Biochemist: The target is a chemoreceptor zinc-binding domain-containing protein from Alphaproteobacteria, and the binder is an 88-residue minibinder.

The target sequence, possibly one domain of the protein, is: MKQPALAQEINNAIGAHGMWKLRLRTAISMGSSDVDPRTACRDDQCPFGKWIHGPTIDTATRAGMPYQVVRRLHREFHESAGKVLSLALSSRAAEADALYNGEFIPRSEKLVRALTKWKGEVS

The starting binder is: NIFSEEEQEEYEEEHPYDYSDEAIELIIMEADAQIYRLYLKYLKGEISEEEYERIKLRILELLAETQETEELREKFRRVLRRYKARNQ

Folding the sequences together gives this model.
């Protein structure tokens, strides 16, 4: 079944979360960022997070596997992003790099793949 | 969660993924913004020209890493050309 509003939300999320690989890599390289780690670690502060935790999602979607998997992967994504960013901003670049490659990248790829699959199902 | 591990793994399995033109544009915009902030640091004397060029190249390398397929690379090139035209 086509769901254009849902497809658009998912598409926006793919772009917004896809760019975090670059955002964190540059934060590690520069030791600075305009993003607060306390915000980055939360799964309810980004626009997609506000939407996925918000009241507008219908019962069928909320009960579905794509929603439930994506919600978990999105939380895990932000938890890892916050940790990497916190390390990068604390002059712990080597530790941030290790966590980035060992934890964040796999979580980011899982989230983007799940979002892409969900988008295809509702487009 | 009432879904089996096998069912959930289907969504987590490694599979090809694609970015829409809009998603690619967001990634390009982030790269462009990061390079611009880096350039400002160089102009302020906070980093050397060598450091600026090295980090800029790393940003561009990471951007290339998101091009996993020839189809995606072609989409990326097209969106990049369109983006550059609008921002001149």
């Amino acid at each position: 079944m086509k769901q254009p509003a849902l497809a658009q939300e998912i598409n926006n999320a793919i772009g917004a979360h896809g760019m975090w690989k670059l955002r964190l890599r540059t934060a590690i390289s520069m030791g600075s960022s305009d993003v607060d780690p306390r915000t980055a670690c939360r799964d309810d502060q980004c626009p997609f997070g506000k939407w996925i935790h918000g009241p507008t999602i219908d019962t069928a979607t909320r009960a579905g596997m794509p929603y439930q998997v994506v919600r978990r992967l999105h939380r895990e994504f932000h938890e890892s992003a916050g940790k990497v960013l916190s390390l990068a901003l604390s002059s712990r670049a080597a530790e941030a790099d290790a966590l980035y490659n060992g934890e964040f990248i796999p979580r980011s790829e899982k989230l983007v793949r799940a979002l892409t699959k969900w988008k295809g199902e509702v487009s | 969660n009432i879904f089996s591990e096998e069912e959930q793994e289907e969504y987590e399995e490694e599979h090809p993924y694609d970015y829409s033109d809009e998603a690619i544009e967001l990634i390009i915009m982030e790269a462009d913004a990061q390079i611009y902030r880096l350039y400002l640091k160089y102009l302020k004397g906070e980093i050397s020209e060598e450091e600026y060029e090295r980090i800029k190249l790393r940003i561009l390398e990471l951007l290339a890493e998101t091009q996993e397929t020839e189809e995606l690379r072609e989409k990326f090139r097209r969106v990049l050309r369109r983006y550059k035209a609008r921002n001149q």

What is the site like?

Structural biologist: It is mostly helical. The binder's first helix and nearby loops lie against target M65, V69, R72 and the stretch from V112 to K117. Its second and third helices meet a target face running from N11 to M30. The structures are models and the binding effects are predictions from evaluating them, so nothing here is measured.

Biochemist: With the starting binder as the baseline, what do the mutations Y11->I and I27->L do to it?

Structural biologist: The mutant ranks worse. Binder Y11, in the first helix, spreads across target residues including M65, P66, V69 and K117, whereas isoleucine only grazes target R113. Leucine at binder position 27 keeps target G18 but loses M19, and the binder shifts. Losing the broad ring is a plausible cause, though neither mutation is isolated.

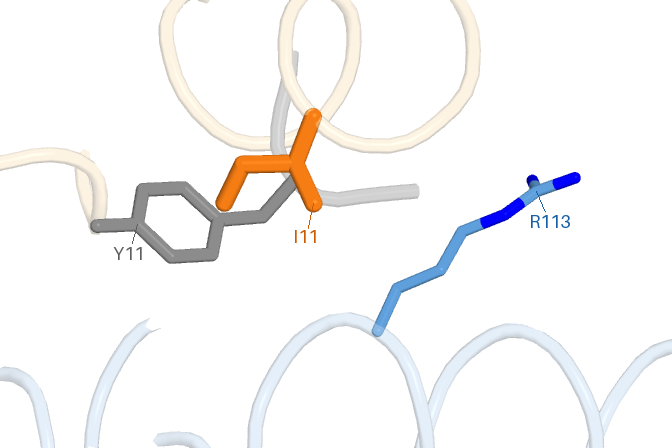
Y11->I near target R113, with the old binder laid onto the new pose, the old side chain gray, the new one orange and target residues blue. Here and below, any dashes link polar atoms that lie close in one sampled model; some don't hold up in repeat predictions, and the text doesn't count them.

Biochemist: What about Y17->E, D18->E and Q34->F?

Structural biologist: The modelled interface improves, and all three enter the baseline. In the second helix, binder position 34 trades contacts with target L22 and T26 for M19, whose flexible, nonpolar side chain suits a ring. Both new loop glutamates only brush target R113, while binder E14 gains a salt bridge to target K117. The credit cannot be divided.

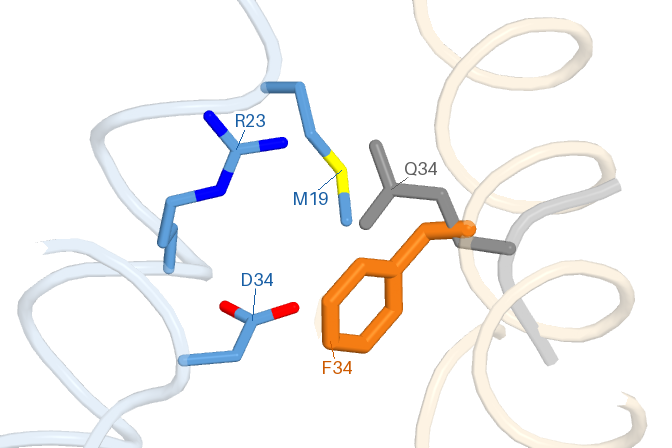
Q34->F with target M19, R23 and D34, the old binder laid onto the new pose.

Biochemist: How do E14->G, P16->M and I55->R fare?

Structural biologist: Predicted binding is weaker. Glycine removes the loop's salt bridge to target K117, although methionine finds target E109, V112 and R113. Binder position 55 touches target M30 either way. The binder moves and its Y11 and E12 leave target V69, which may outweigh the new contacts.

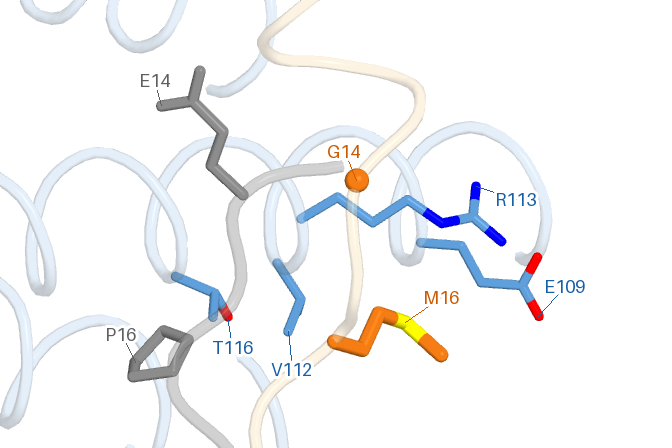
P16->M and E14->G with target E109, V112, R113 and T116, the old binder laid onto the new pose.

Biochemist: And H15->E with T66->V?

Structural biologist: The predicted effect is positive, so both join the baseline. In the third helix, valine keeps threonine's contact with target R25 and adds K21, perhaps because it suits the hydrocarbon stems of those side chains. The loop histidine has no steady partner, while glutamate lightly touches target K117 and may add some charge attraction.

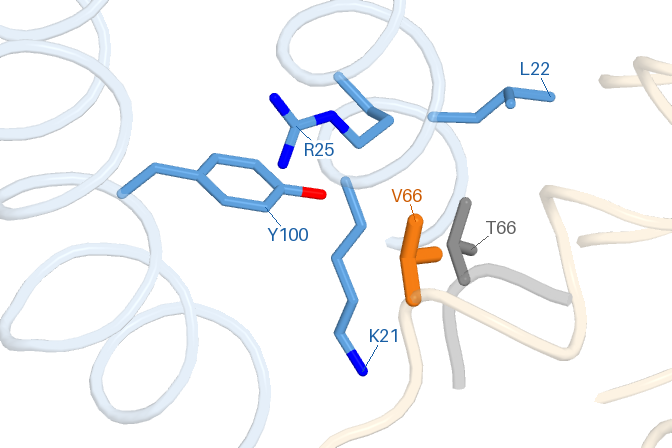
T66->V with target K21, L22, R25 and Y100.

Biochemist: What happens with E17->P and E30->A?

Structural biologist: The mutant ranks far worse and cannot be placed reliably on the target. In the baseline, binder E30 in the second helix covers target G15, A16 and M19. Alanine may leave that patch bare, and proline may distort the loop near target R113.

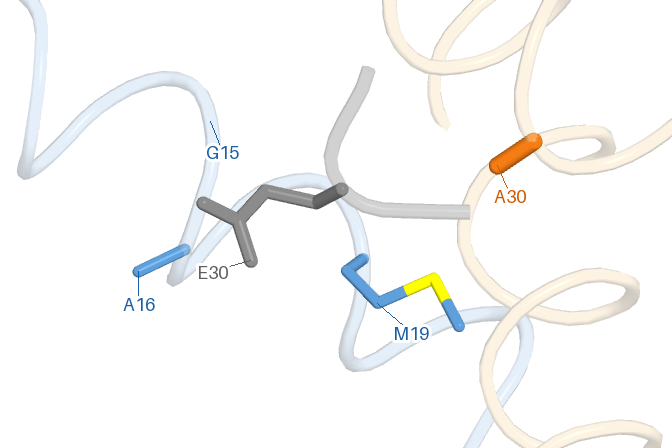
E30->A with target G15, A16 and M19, the mutant laid onto the baseline pose.

Biochemist: How about E14->I and L72->V?

Structural biologist: The modelled interface deteriorates. Isoleucine lies against target K117 more fully than glutamate does, but cannot complement its charge. In the fourth helix, valine loses leucine's faint contacts with target K21 and E109. Binder Y19 also loses its hydrogen bond to target K21, so several losses could contribute.

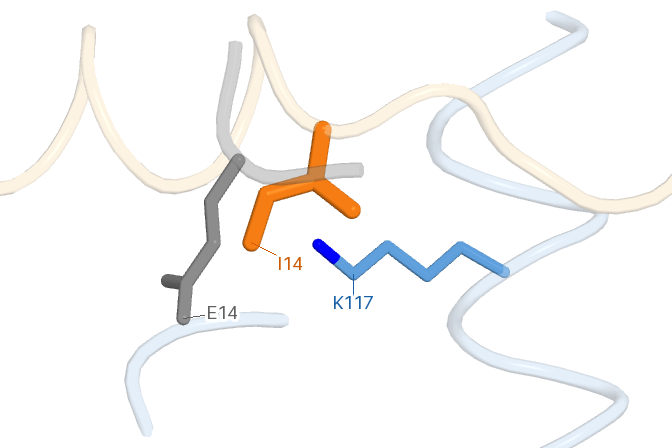
E14->I beside target K117.

Biochemist: What comes of E17->K, L26->M and Q67->R?

Structural biologist: Predicted binding is much weaker, with no dependable bound structure. Binder L26 normally rests against target N11 and I14, and binder Q67 hydrogen-bonds to target K21. The mutations would put positive charges near target R113 and K21, so repulsion is a reasonable guess.

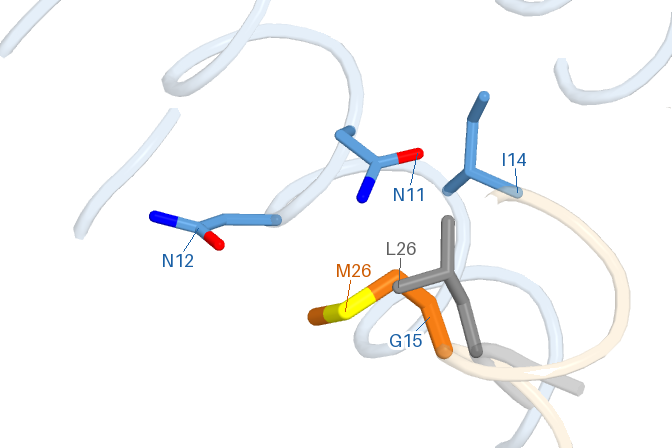
L26->M with target N11, N12, I14 and G15.

Biochemist: And E14->D with E17->Q?

Structural biologist: The predicted effect is strongly negative. The shorter aspartate loses a light contact with target K117, while glutamine goes beyond brushing target R113 to engage E109 and V112 too. The binder shifts, and its E12 loses the salt bridge to target R72. Extra loop contact seems to come at the first helix's expense.

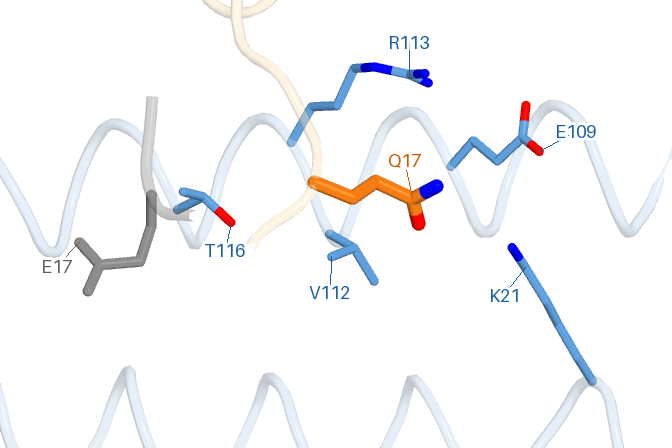
E17->Q with target K21, E109, V112, R113 and T116, the old binder laid onto the new pose.

Biochemist: What do Y19->L and L26->E do?

Structural biologist: They are predicted to be very harmful, and the binder's placement becomes uncertain. From its loop, binder Y19 hydrogen-bonds to target K21 and lies across E109, V112 and R113. Leucine offers neither hydroxyl nor ring, and the new glutamate would bring a charge beside the target's nonpolar I14. Either could matter.

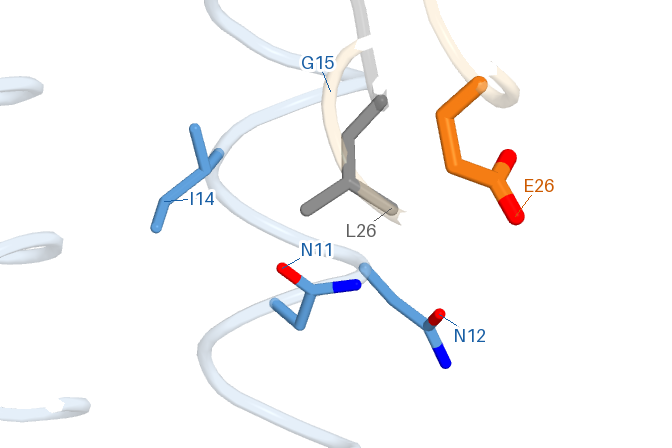
L26->E with target N11, N12, I14 and G15.

Biochemist: Where does the mutant with F3->R and E30->L rank?

Structural biologist: Far worse, and no trustworthy pose emerges. Binder F3, near the N terminus, covers target G64, M65 and Q68, a surface arginine may suit less well. Leucine would also remove the polar tip from the side chain facing target G15, A16 and M19.

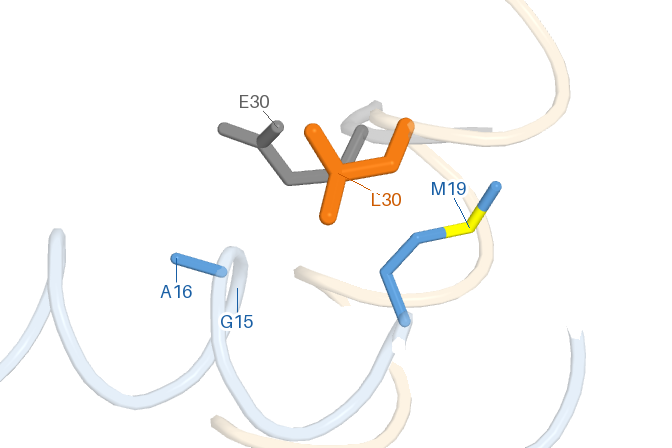
E30->L with target G15, A16 and M19, the mutant laid onto the baseline pose.

Biochemist: What about E30->G and Q67->M?

Structural biologist: The modelled interface deteriorates sharply, leaving no clear arrangement to inspect. Glycine has no side chain to cover target G15, A16 and M19, and it tends to destabilize helices. Methionine probably cannot replace the loop glutamine's hydrogen bond to target K21.

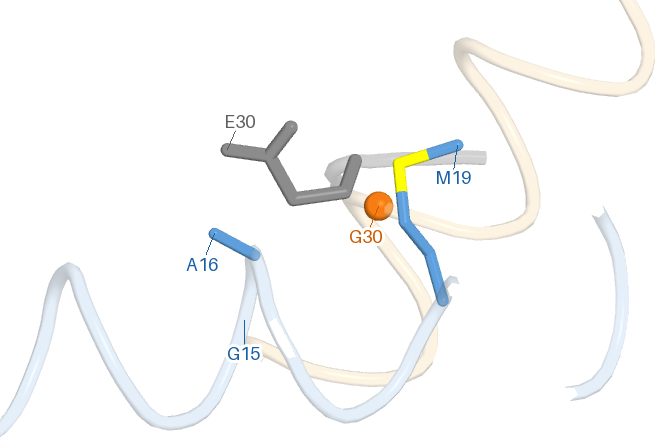
E30->G with target G15, A16 and M19.

Biochemist: And I27->F with E30->I?

Structural biologist: Predicted binding is far weaker, and the docking is unresolved. Binder I27 sits against target I14 and G18, where a ring may be too bulky. One helical turn along, a branched, nonpolar isoleucine may fit poorly in glutamate's place.

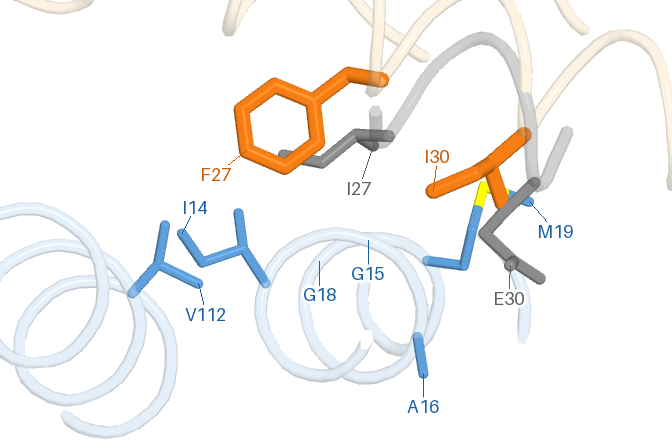
I27->F and E30->I with target I14, G15, A16, G18, M19 and V112.

Biochemist: How do A23->L and I27->M turn out?

Structural biologist: The mutant ranks far worse. Alanine only skims target I14 and T116, while leucine settles against I14 and G15. Methionine keeps target G18 and swaps I14 for M19. These second-helix contacts hardly explain so large a drop, though elsewhere binder Y19 loses target K21 and E109, and binder Q8 loses target M65.

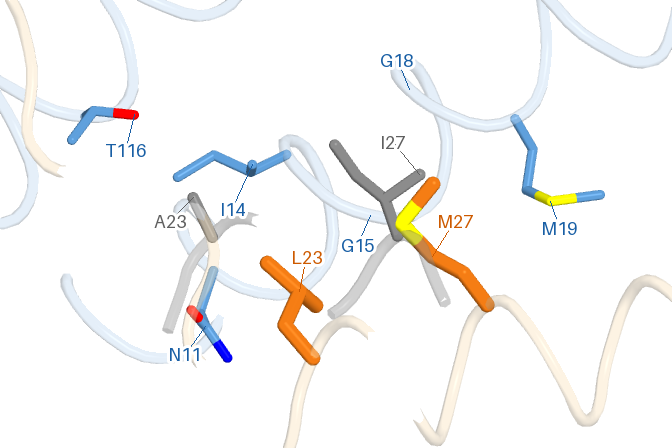
I27->M and A23->L with target N11, I14, G15, G18, M19 and T116.

Biochemist: What is the effect of Q8->L and I24->L?

Structural biologist: The pair is predicted to be very harmful, with no reliable placement. In the first helix, binder Q8 touches target M65 and V69 and hydrogen-bonds to R72, a bond leucine's side chain cannot make. Binder I24 has no steady target contact, so I suspect the glutamine's loss, without excluding an effect on the fold.

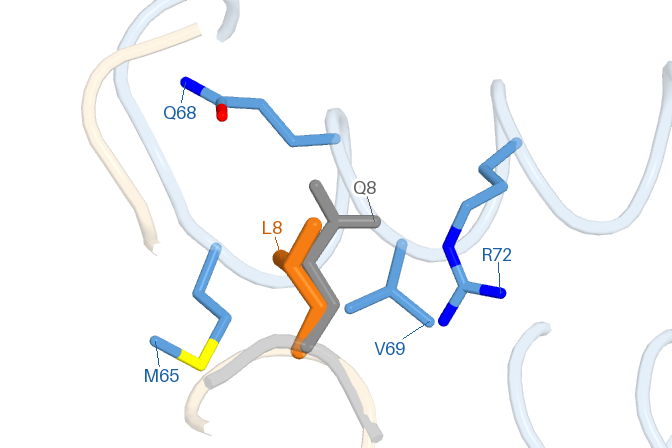
Q8->L with target M65, Q68, V69 and R72.

Biochemist: And Y19->R with L26->F?

Structural biologist: The predicted effect is strongly negative, and the complex is too uncertain to read. Arginine would take tyrosine's place near target K21 and R113, both positive. Phenylalanine might crowd the space leucine occupies by target N11 and I14.

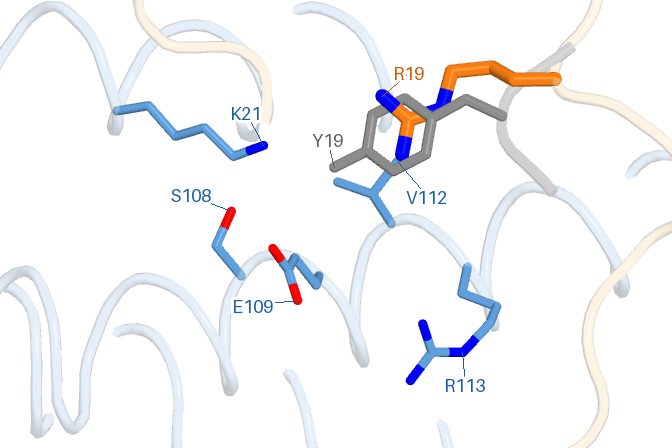
Y19->R with target K21, S108, E109, V112 and R113.

Biochemist: What about N1->S and L63->F?

Structural biologist: They are predicted to be harmless, ranking about the same, so the baseline stays. Serine turns a faint terminal contact with target Q68 into a hydrogen bond, and binder position 63 in the third helix meets target L22 either way. Elsewhere, binder E22 gains a hydrogen bond to target N11 while binder Y19 loses its bond to target K21, so the changes may cancel.

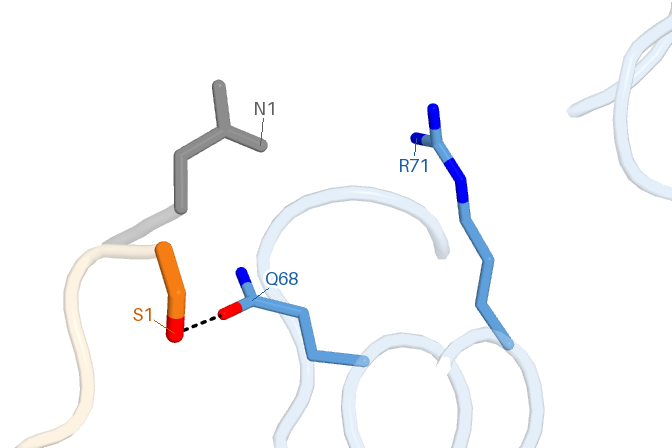
N1->S with target Q68 and R71.

Biochemist: How do E9->R and E30->H fare?

Structural biologist: Predicted binding is stronger, and both enter the baseline. Histidine covers target G15, A16 and M19 as glutamate does. Binder I27 gains target M19 and binder F34 gains target L22 and R23, although binder Y19 loses its hydrogen bond to target K21. Binder position 9 gives up a faint contact with target R72 and has no steady partner. The flat, polar histidine may seat the second helix better, but arginine could contribute indirectly.

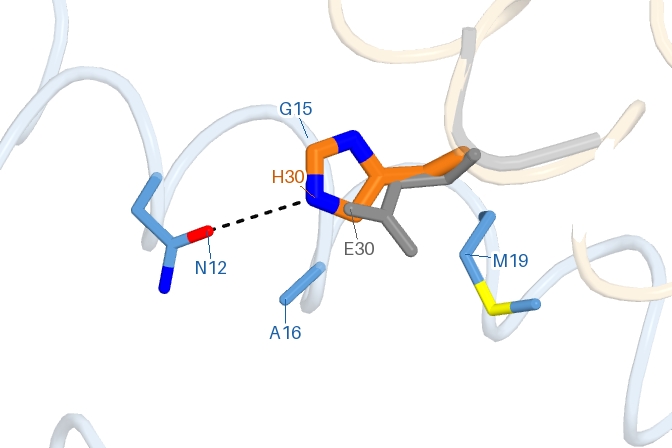
E30->H with target N12, G15, A16 and M19.

Biochemist: What happens with P16->M and H30->L?

Structural biologist: The modelled interface deteriorates severely, and no definite pose remains. Leucine takes away the polar ring over target G15, A16 and M19. Binder P16 has no lasting target contact, but its rigidity may shape the loop.

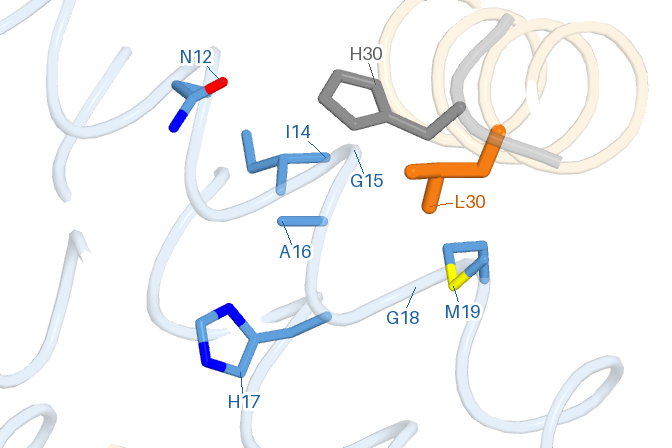
H30->L with target N12 and I14 through M19, the mutant laid onto the baseline pose.

Biochemist: And P16->M with L26->R?

Structural biologist: That mutant ranks far worse, without a credible bound arrangement. Binder L26 rests against target N11, where a long, charged arginine may not fit. The loop proline is lost too, so the cause remains ambiguous.

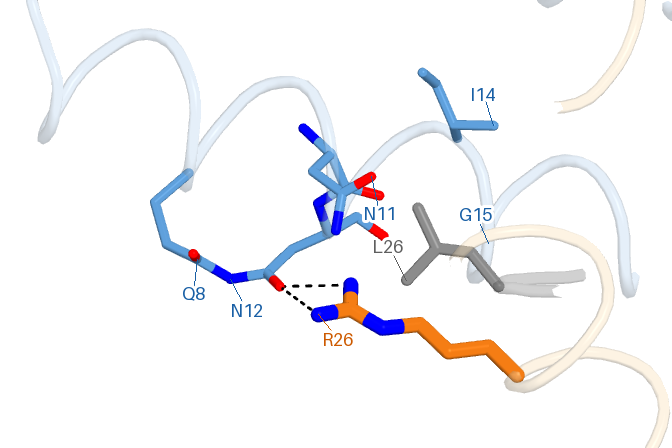
L26->R with target Q8, N11, N12, I14 and G15.

Biochemist: Which design is best overall?

Structural biologist: The one carrying E9->R, H15->E, Y17->E, D18->E, E30->H, Q34->F and T66->V. It ranks far better than the start, and its interface is predicted with confidence.

Its sequence is: NIFSEEEQREYEEEEPEEYSDEAIELIIMHADAFIYRLYLKYLKGEISEEEYERIKLRILELLAEVQETEELREKFRRVLRRYKARNQ

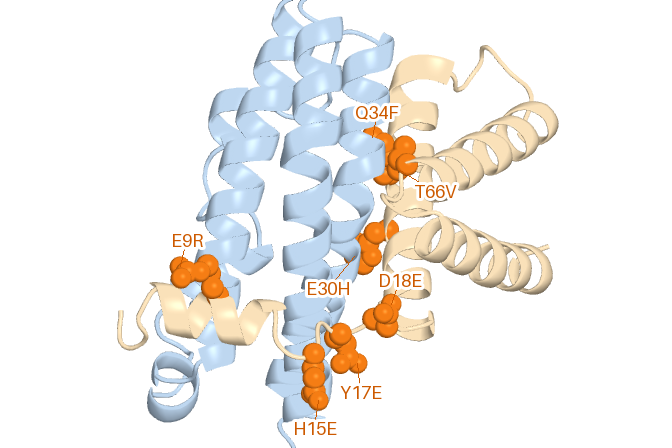
The whole final complex, with the target pale blue, the binder pale orange and side chains that differ from the start as orange spheres.

Biochemist: So what does this target want from a binder?

Structural biologist: Every mutant combines mutations, so preferences at single positions are inferences. Around target M65 and V69, the predictions favor aromatic binder F3 and Y11, with binder Q8 and E12 as polar partners for target R72. They favor an acidic binder loop at positions 14, 15, 17 and 18, facing target R113 and K117. In the best design, binder E18 forms a salt bridge with target R113, and the ring of binder Y19 lies across target E109, V112 and R113.

Along the binder's second helix, they favor small A23, medium aliphatic L26 and I27, a polar ring such as H30 over target G15 and A16, and aromatic binder F34 against target M19 and L22. Further on, nonpolar binder V66 lies against target K21 and R25, while binder Q67 supplies a hydrogen bond to that lysine.

The predictions argue against tiny or aliphatic residues at binder position 30, extra bulk at 23 and 27, replacing L26 or the aromatic anchors, and stripping negative charge from the loop. They also disfavor new loop contacts that come with a shifted binder and cost the first helix its established partners.